# A two-helix minibinder against a TipAS antibiotic-recognition domain

Target, a TipAS antibiotic-recognition domain-containing protein from the Terrabacteria group: MEQQIELLTLKKERLESLINFAESIREMEINNMEFTAFDKKKIDNYKKQAKAFWGDTEAFKEFQEKTRNISEVSIINQQLMMIFAAFGKIKSDNYDSKEAQTLVKKLQDFITNHFYHCSNDILLSLGKMYMDDSDFTQNIDGFAGEGTALFVNKAIECYCQ

Starting binder, 63 residues: SSTEELIAPLAFMLDFALEVIEEAEESDDDEESEEERENGEIMFRSTLRALSRALREEIRRSL

Folding the sequences together gives this model.
């Protein structure tokens, strides 16, 4: 009986944390149309709930240590977009080529070095996100050339299989 | 679960997008800084939608 009560308590705490985090995300969705002035209270609440939900993980601590100052954030973002530009230069080739597969490894290593451990499962999901969200697709393709996001997703699918 | 595995990476990407936007707001108003802001805003909106979708799926699995 004591073990079952402890398991239920952990499940309850997990659900409460999940609900609070989801609510913070929903509040930010409501405010995303007010781009010129982010509501600082809602951003602060999101950060609080994210820390409560993920803050004890090694991945969260590692992420915070890797992105420390403003000039590094801009450089990292530019380097990420340059990887997509490199995909764009070869997108007329086969996505299973040695060059394409080397670029997928470069992307995975870049994410791991700067953000979090990027497993193949996470990489697969990121590749699908680049295609499923039209704004993300348009940002990549606008910078790196039309069809680049599709090529990246196909190359990732090949790499992870 | 694979949905739960996405929530942390998406939350980290959302935090990164906010940092890009904040950095662009504190920088000089030039074409490079404005392009970084636009990139950060697109990343923020797209990641927020993906995170919301992943959270709704995780909540459904928890029911």
């Amino acid at each position: 009986m004591e073990q079952q009560i402890e398991l239920l308590t952990l499940k309850k705490e997990r659900l409460e944390s999940l609900i609070n985090f989801a609510e913070s995300i929903r509040e930010m969705e409501i405010n995303n149309m007010e781009f010129t002035a982010f509501d600082k209270k809602k951003i602060d609440n999101y950060k609080k709930q994210a820390k409560a939900f993920w803050g004890d993980t090694e991945a969260f601590k590692e992420f915070q240590e890797k992105t420390r100052n403003i000039s590094e954030v801009s450089i990292i973002n530019q380097q990420l977009m340059m990887i997509f530009a490199a995909f764009g230069k070869i997108k007329s080739d086969n996505y299973d080529s040695k060059e394409a597969q080397t670029l997928v490894k470069k992307l995975q290593d870049f994410i791991t070095n700067h953000f979090y451990h990027c497993s193949n499962d996470i990489l697969l999901s990121l590749g699908k996100m680049y295609m499923d969200d039209s704004d993300f697709t348009q940002n990549i393709d606008g910078f790196a050339g039309e069809g680049t996001a599709l090529f990246v997703n196909k190359a990732i699918e090949c790499y992870c299989q | 679960s694979s949905t739960e595995e996405l929530i942390a990476p998406l939350a980290f990407m959302l935090d990164f997008a906010l940092e890009v936007i904040e950095e662009a707001e504190e920088s000089d108003d030039d074409e490079e800084s404005e392009e970084e802001r636009e990139n950060g805003e697109i990343m923020f909106r797209s990641t927020l939608r993906a995170l919301s979708r992943a959270l709704r799926e995780e909540i459904r699995r928890s029911l």

The site is mostly helical and rich in aromatic side chains. Binder helix 1 runs past target Y46, W54, F63, F115 and Y116. Helix 2 meets a hydrophobic patch at target F21, I25 and M28, along with the acidic D133 and D135. All structures and binding changes here come from a computational model, and none is measured. Each mutant is made from, and compared with, the best design so far, called the incumbent.

## The acidic patch and the flanking helices

R49→F is predicted to be tolerated, with no clear change in affinity. Binder R49 forms salt bridges with target D133 and D135, whereas the phenylalanine lies against target M129. The binder shifts, bringing its A8 against target A50 and F60. New nonpolar contact may offset the lost charge pairing, but the starting design remains the incumbent.

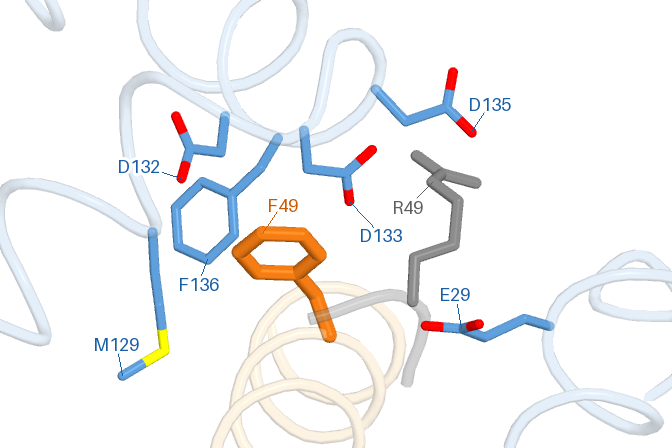
R49→F near target M129, D133 and D135, with the old side chain gray, the new one orange and target residues blue. Throughout, dashed lines are the polar contacts of just the one model drawn; the text counts only contacts that most of the models share.

L6→T + M13→V + D15→L + I59→V is expected to hurt, and the mutant cannot be placed reliably on the target. In the incumbent, binder L6 touches target S125, binder I59 touches target L18, and binder M13 has no steady partner. Binder D15 hydrogen-bonds to target Y46, which a leucine side chain cannot do. That is one possible cause, but the mutations cannot be separated.

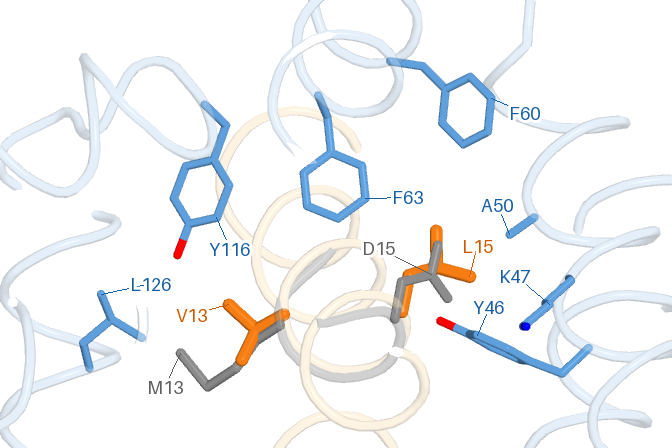
D15→L and M13→V, with target Y46, F60, F63 and Y116.

With L14→R, predicted affinity falls. Binder L14 rests against the ring of target Y46, and the arginine mutant has no dependable bound structure. A long, charged side chain is probably a poor substitute for leucine where it would be partly shielded from water.

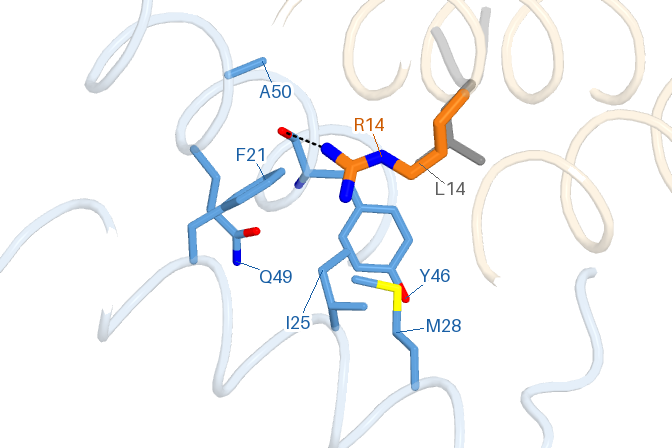
L14→R among target F21, I25, M28 and Y46.

E5→F + E26→Q is predicted to be damaging. Binder E5 sits close to the like charge of target D121, and binder E26 has no consistent contact, so neither looks costly to replace. Yet the model settles on no binding mode, and the old contacts do not explain why.

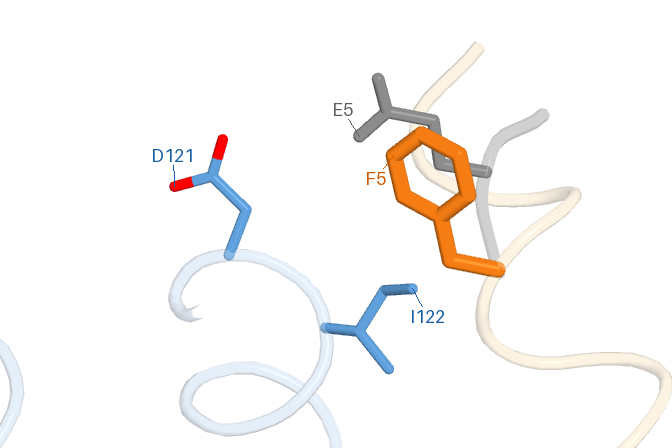
E5→F beside target D121 and I122.

Predicted affinity also drops for E36→N + L51→Y, whose placement is uncertain. Binder E36 hydrogen-bonds to target S74, and binder L51 fits against target F21 and I25. The shorter asparagine may not reach the serine, or the tyrosine may crowd the hydrophobic patch; either could account for the result.

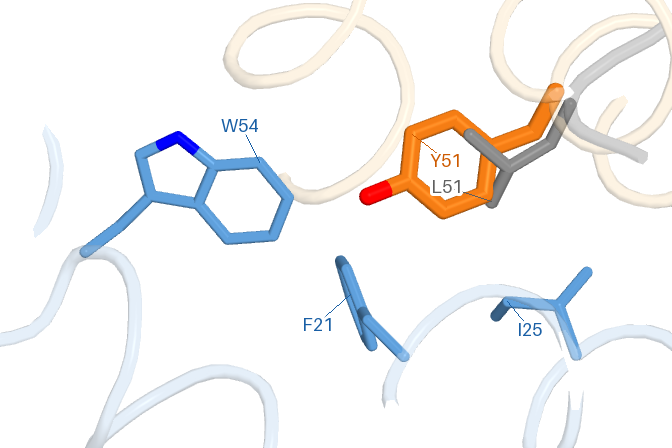
L51→Y with target F21, I25 and W54.

F16→S is expected to hurt. The ring of binder F16 nestles among target V73, I76, N77 and F115, and with serine there the model finds no convincing complex. A small polar side chain would leave that mostly hydrophobic pocket unfilled, which suggests F16 is an anchor.

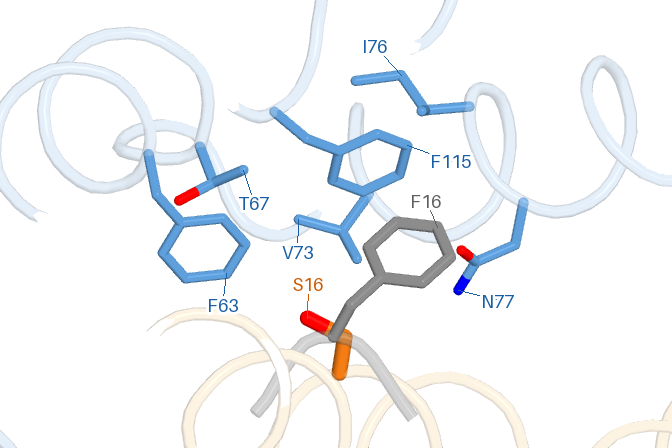
F16→S amid target V73, I76, N77 and F115.

## The first turns of helix 1

P9→A is predicted to be advantageous. Binder P9 touches target Y116 and I122, while alanine retains only Y116. The binder moves: its S2 hydrogen-bonds to target D121, its T3 reaches target L18, and its E5 leaves the repulsive neighborhood of D121, although binder L6 and A8 lose contacts. Alanine also restores the backbone NH that proline lacks, so a more regular helix may underlie the gain. This mutant becomes the incumbent.

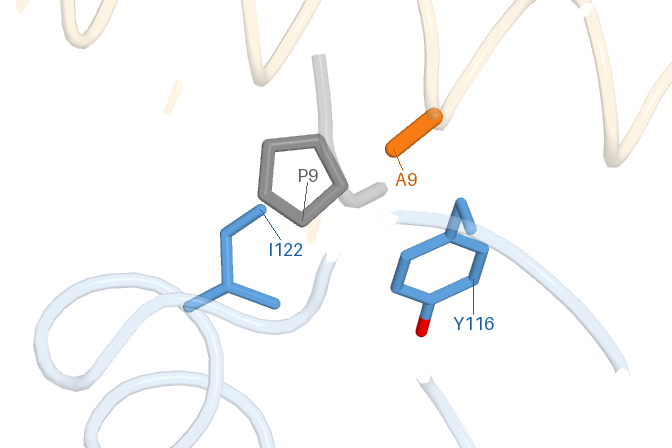
P9→A next to target Y116 and I122.

A8→F leaves predicted affinity about level. Binder A8 touches only target A59 in the incumbent, and the phenylalanine extends to target W54, F60 and F63 as well. The binder shifts again, gaining contacts elsewhere but giving up those just made by its S2 and T3. Burying a ring here appears to be an even trade, and A8 stays.

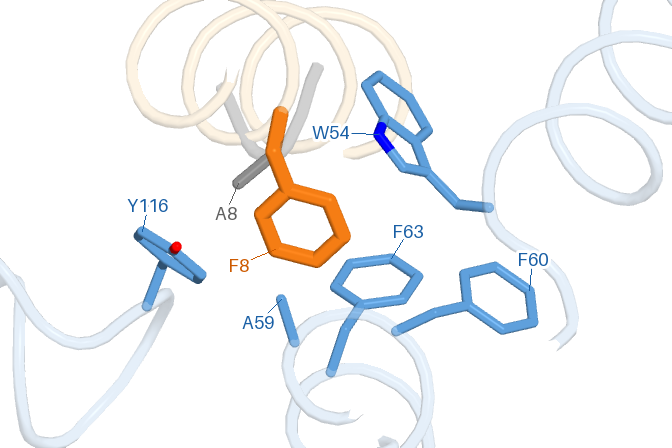
A8→F with target W54, A59, F60 and F63, the old binder laid onto the new pose.

I7→D + I42→G is predicted to be severely damaging, leaving no credible bound arrangement. Binder I7 lies against target F21 and W54, and binder I42 against target D135, F136 and N139. Aspartate would put a charge between aromatic rings, while glycine removes a side chain and tends to loosen a helix. Either or both could be responsible.

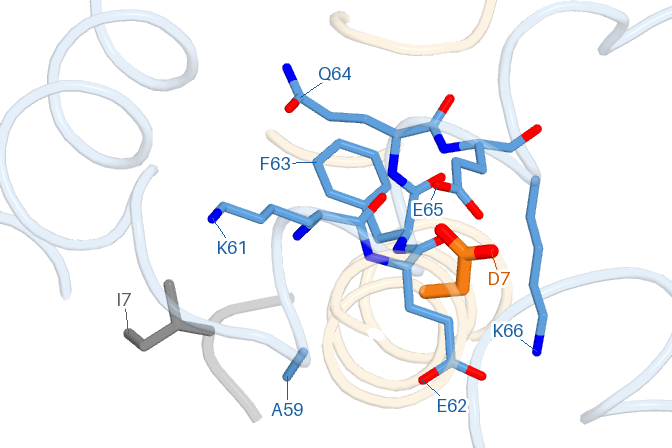
I7→D with target A59, F63 and residues nearby, the mutant laid onto the earlier design's pose.

With M13→D, predicted affinity rises sharply. Binder M13 only grazes target Y116, whereas the aspartate sits against it and forms a hydrogen bond. In the shifted complex, binder L6, A8 and A9 meet target S125, W54 and I122 respectively, and the contacts of binder S2 and T3 lapse. A short acceptor suited to the tyrosine hydroxyl plausibly fixes helix 1 in place, something the valine tried earlier could not offer. D13 joins A9 in the incumbent.

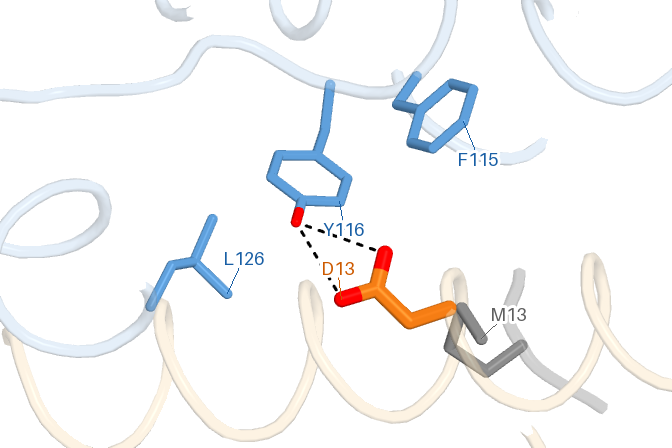
M13→D with target F115, Y116 and L126.

## The surfaces around target F38 and F63

L18→I is predicted to be tolerated, with neither gain nor loss. Binder L18 touches target I43, and isoleucine adds target F38 and Y46. Elsewhere binder R56 pairs with target E29, but binder I7 and I59 lose hydrophobic contacts. Either aliphatic shape seems to fit, and the incumbent keeps leucine.

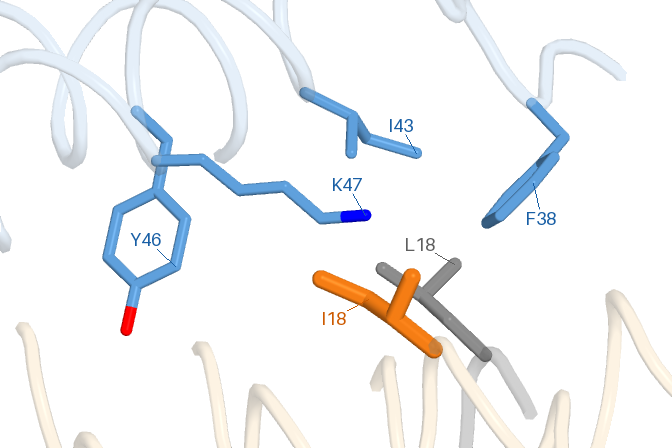
L18→I among target F38, I43 and Y46.

F44→W is expected to hurt badly. Binder F44 lies against target F35 and F38, and with tryptophan no trustworthy complex emerges. The broader, fused ring system is probably too bulky for this space.

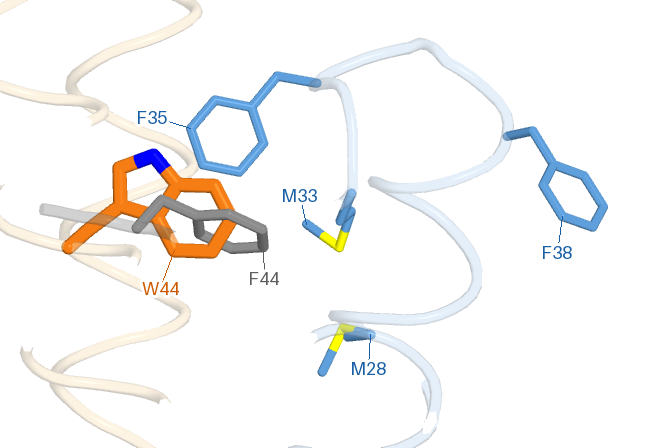
F44→W with target M28, F35 and F38.

Predicted affinity falls steeply for A9→Q + E19→G + I42→F + R45→P, and its binding mode is unresolved. Binder A9 sits against target Y116 and I122, binder E19 against target V73, and binder I42 against target D135 and N139. Binder R45 forms a salt bridge with target D135. Proline removes that charge, proline and glycine both disfavor a helix, and the larger side chains may not fit. No single cause can be picked out.

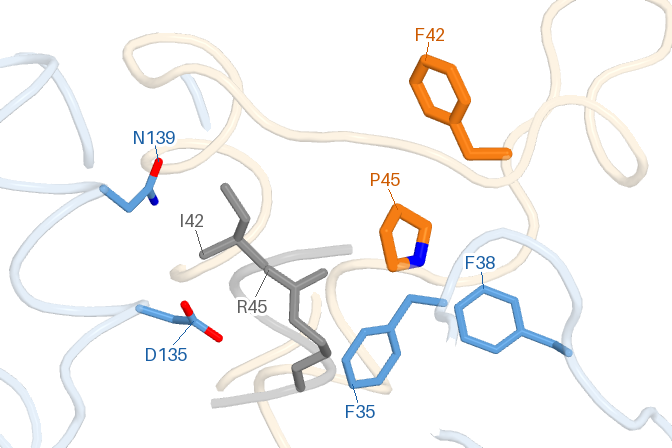
I42→F and R45→P near target F38, D135 and N139, the mutant laid onto the earlier design's pose.

F12→I + E19→L + I42→A + F44→Y is expected to help. Binder I12 retains the phenylalanine's contacts with target F63, F115 and Y116 and adds A59 and F60. Where the glutamate met only target V73, binder L19 also reaches target F63, T67 and I70, a largely nonpolar surface that suits leucine. Binder A42 still touches target D135 and N139, and binder Y44 keeps target F38 while exchanging F35 for M28.

Binder M43 also comes against target F136, though binder E23 and E36 lose their contacts with target S74. Wider hydrophobic coverage is a reasonable explanation, but the credit belongs to the set, and all four mutations are carried forward.

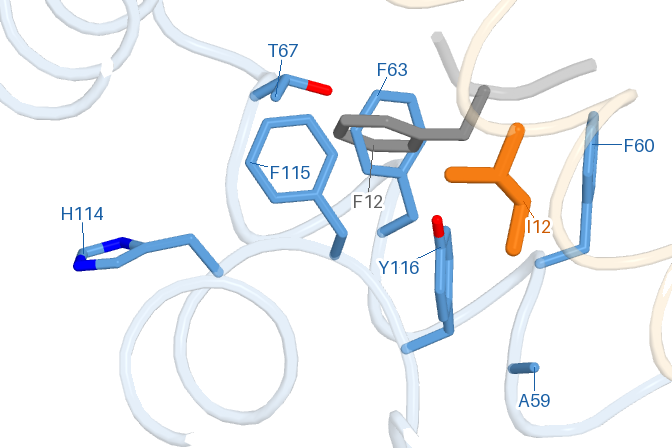
F12→I surrounded by target A59, F60, F63, F115 and Y116.

L14→A + E26→L + M43→P + Y44→M is predicted to be very damaging, and the model cannot position the mutant with any certainty. Binder L14, M43 and Y44 cover target Y46, F136 and the M28/F38 patch respectively, while binder E26 only brushes target I70. The mutant shortens one hydrophobic side chain, removes a ring and puts proline inside helix 2. Any of these might contribute.

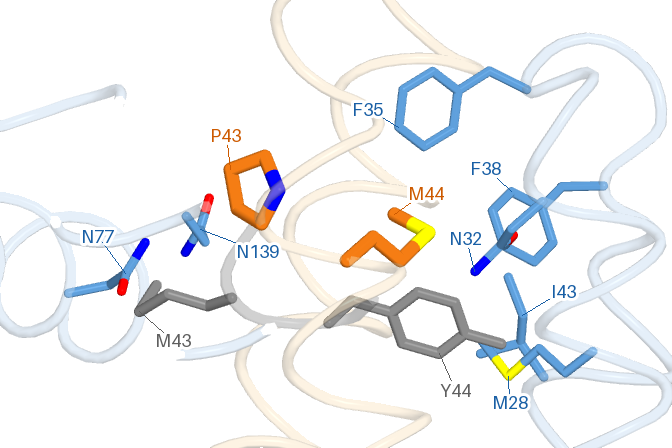
Y44→M and M43→P with target M28, F35, F38 and N139.

## Near target D135 and Y46

With S46→D, predicted affinity falls. Binder S46 hydrogen-bonds to target D133 and to the backbone of target F136. Aspartate makes its own hydrogen bonds, to target S134 and the backbone of D135 and F136, but brings a negative charge close to D135. Binder R49 also loses its salt bridge with target D133. Repulsion in this acidic patch likely outweighs the new bonds, and the mutation is dropped.

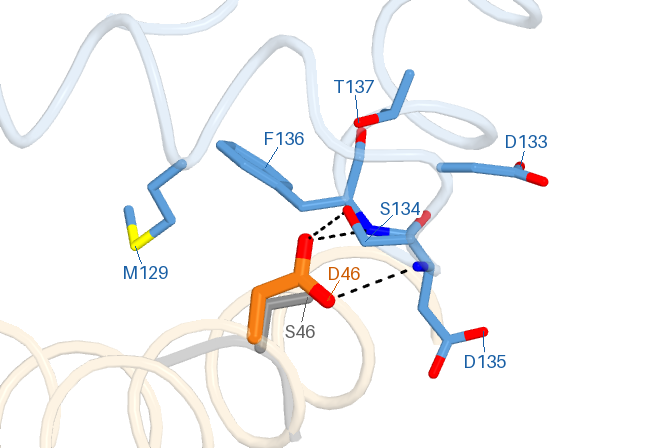
S46→D among target D133, S134, D135 and F136.

D15→E + S46→G is predicted to be advantageous. Binder D15 by now makes only glancing contact with target Y46 and F63, and the longer glutamate lies against both and reaches F60. Binder G46 gives up the serine's hydrogen bonds and hardly engages the target, but unlike aspartate it adds no charge. Binder E58 gains a salt bridge with target R14, and binder E25 meets target F38. The glutamate's reach may explain the gain, though neither mutation is tested alone. Both enter the incumbent.

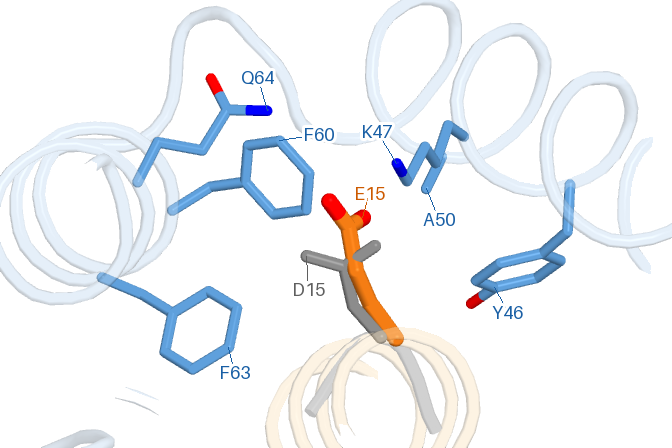
D15→E with target Y46, K47, F60 and F63.

## The whole interface

The best design carries P9→A + F12→I + M13→D + D15→E + E19→L + I42→A + F44→Y + S46→G. Its interface is modelled with confidence, and its predicted affinity is far above that of the starting binder.

Final sequence: SSTEELIAALAIDLEFALLVIEEAEESDDDEESEEERENGEAMYRGTLRALSRALREEIRRSL

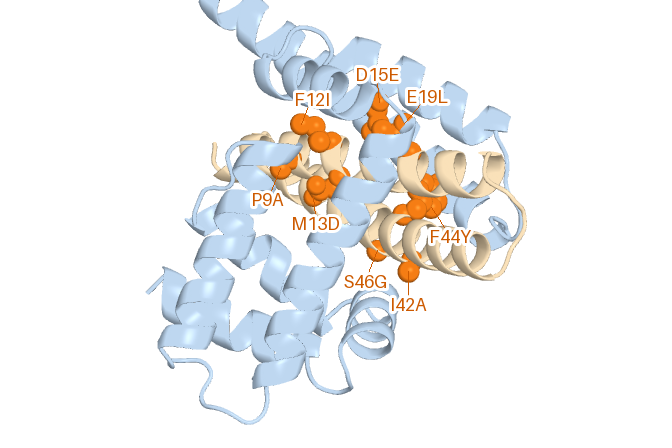
The final complex, with the target pale blue, the binder pale orange and side chains that differ from the start as orange spheres.

## What this target wants

The predictions favor a hydrophobic face on helix 1, with binder F16 in the pocket formed by target V73, I76 and F115, and binder L14 against target Y46. Binder position 18 accepts leucine or isoleucine. The clearest single gains are alanine in place of proline at binder position 9 and an aspartate at 13 that hydrogen-bonds to target Y116. Aliphatic I12 and L19 and the longer E15 surround target F63, though each is favored only as part of a group.

On helix 2, the predictions favor phenylalanine or tyrosine at binder position 44, and a small, uncharged residue at 46. In the modelled complex, binder L48, L51 and L55 cover the patch around target F21 and I25. Binder R45 and R49 complement the target's D133/D135 patch, although phenylalanine does about as well at 49.

The changes to avoid in the binder are arginine at 14, serine at 16, tryptophan at 44 and aspartate at 46. Proline within helix 2 and a charge at position 7 also look risky, but appear only alongside other mutations. Extra contact alone, as with phenylalanine at position 8, does not necessarily raise predicted affinity.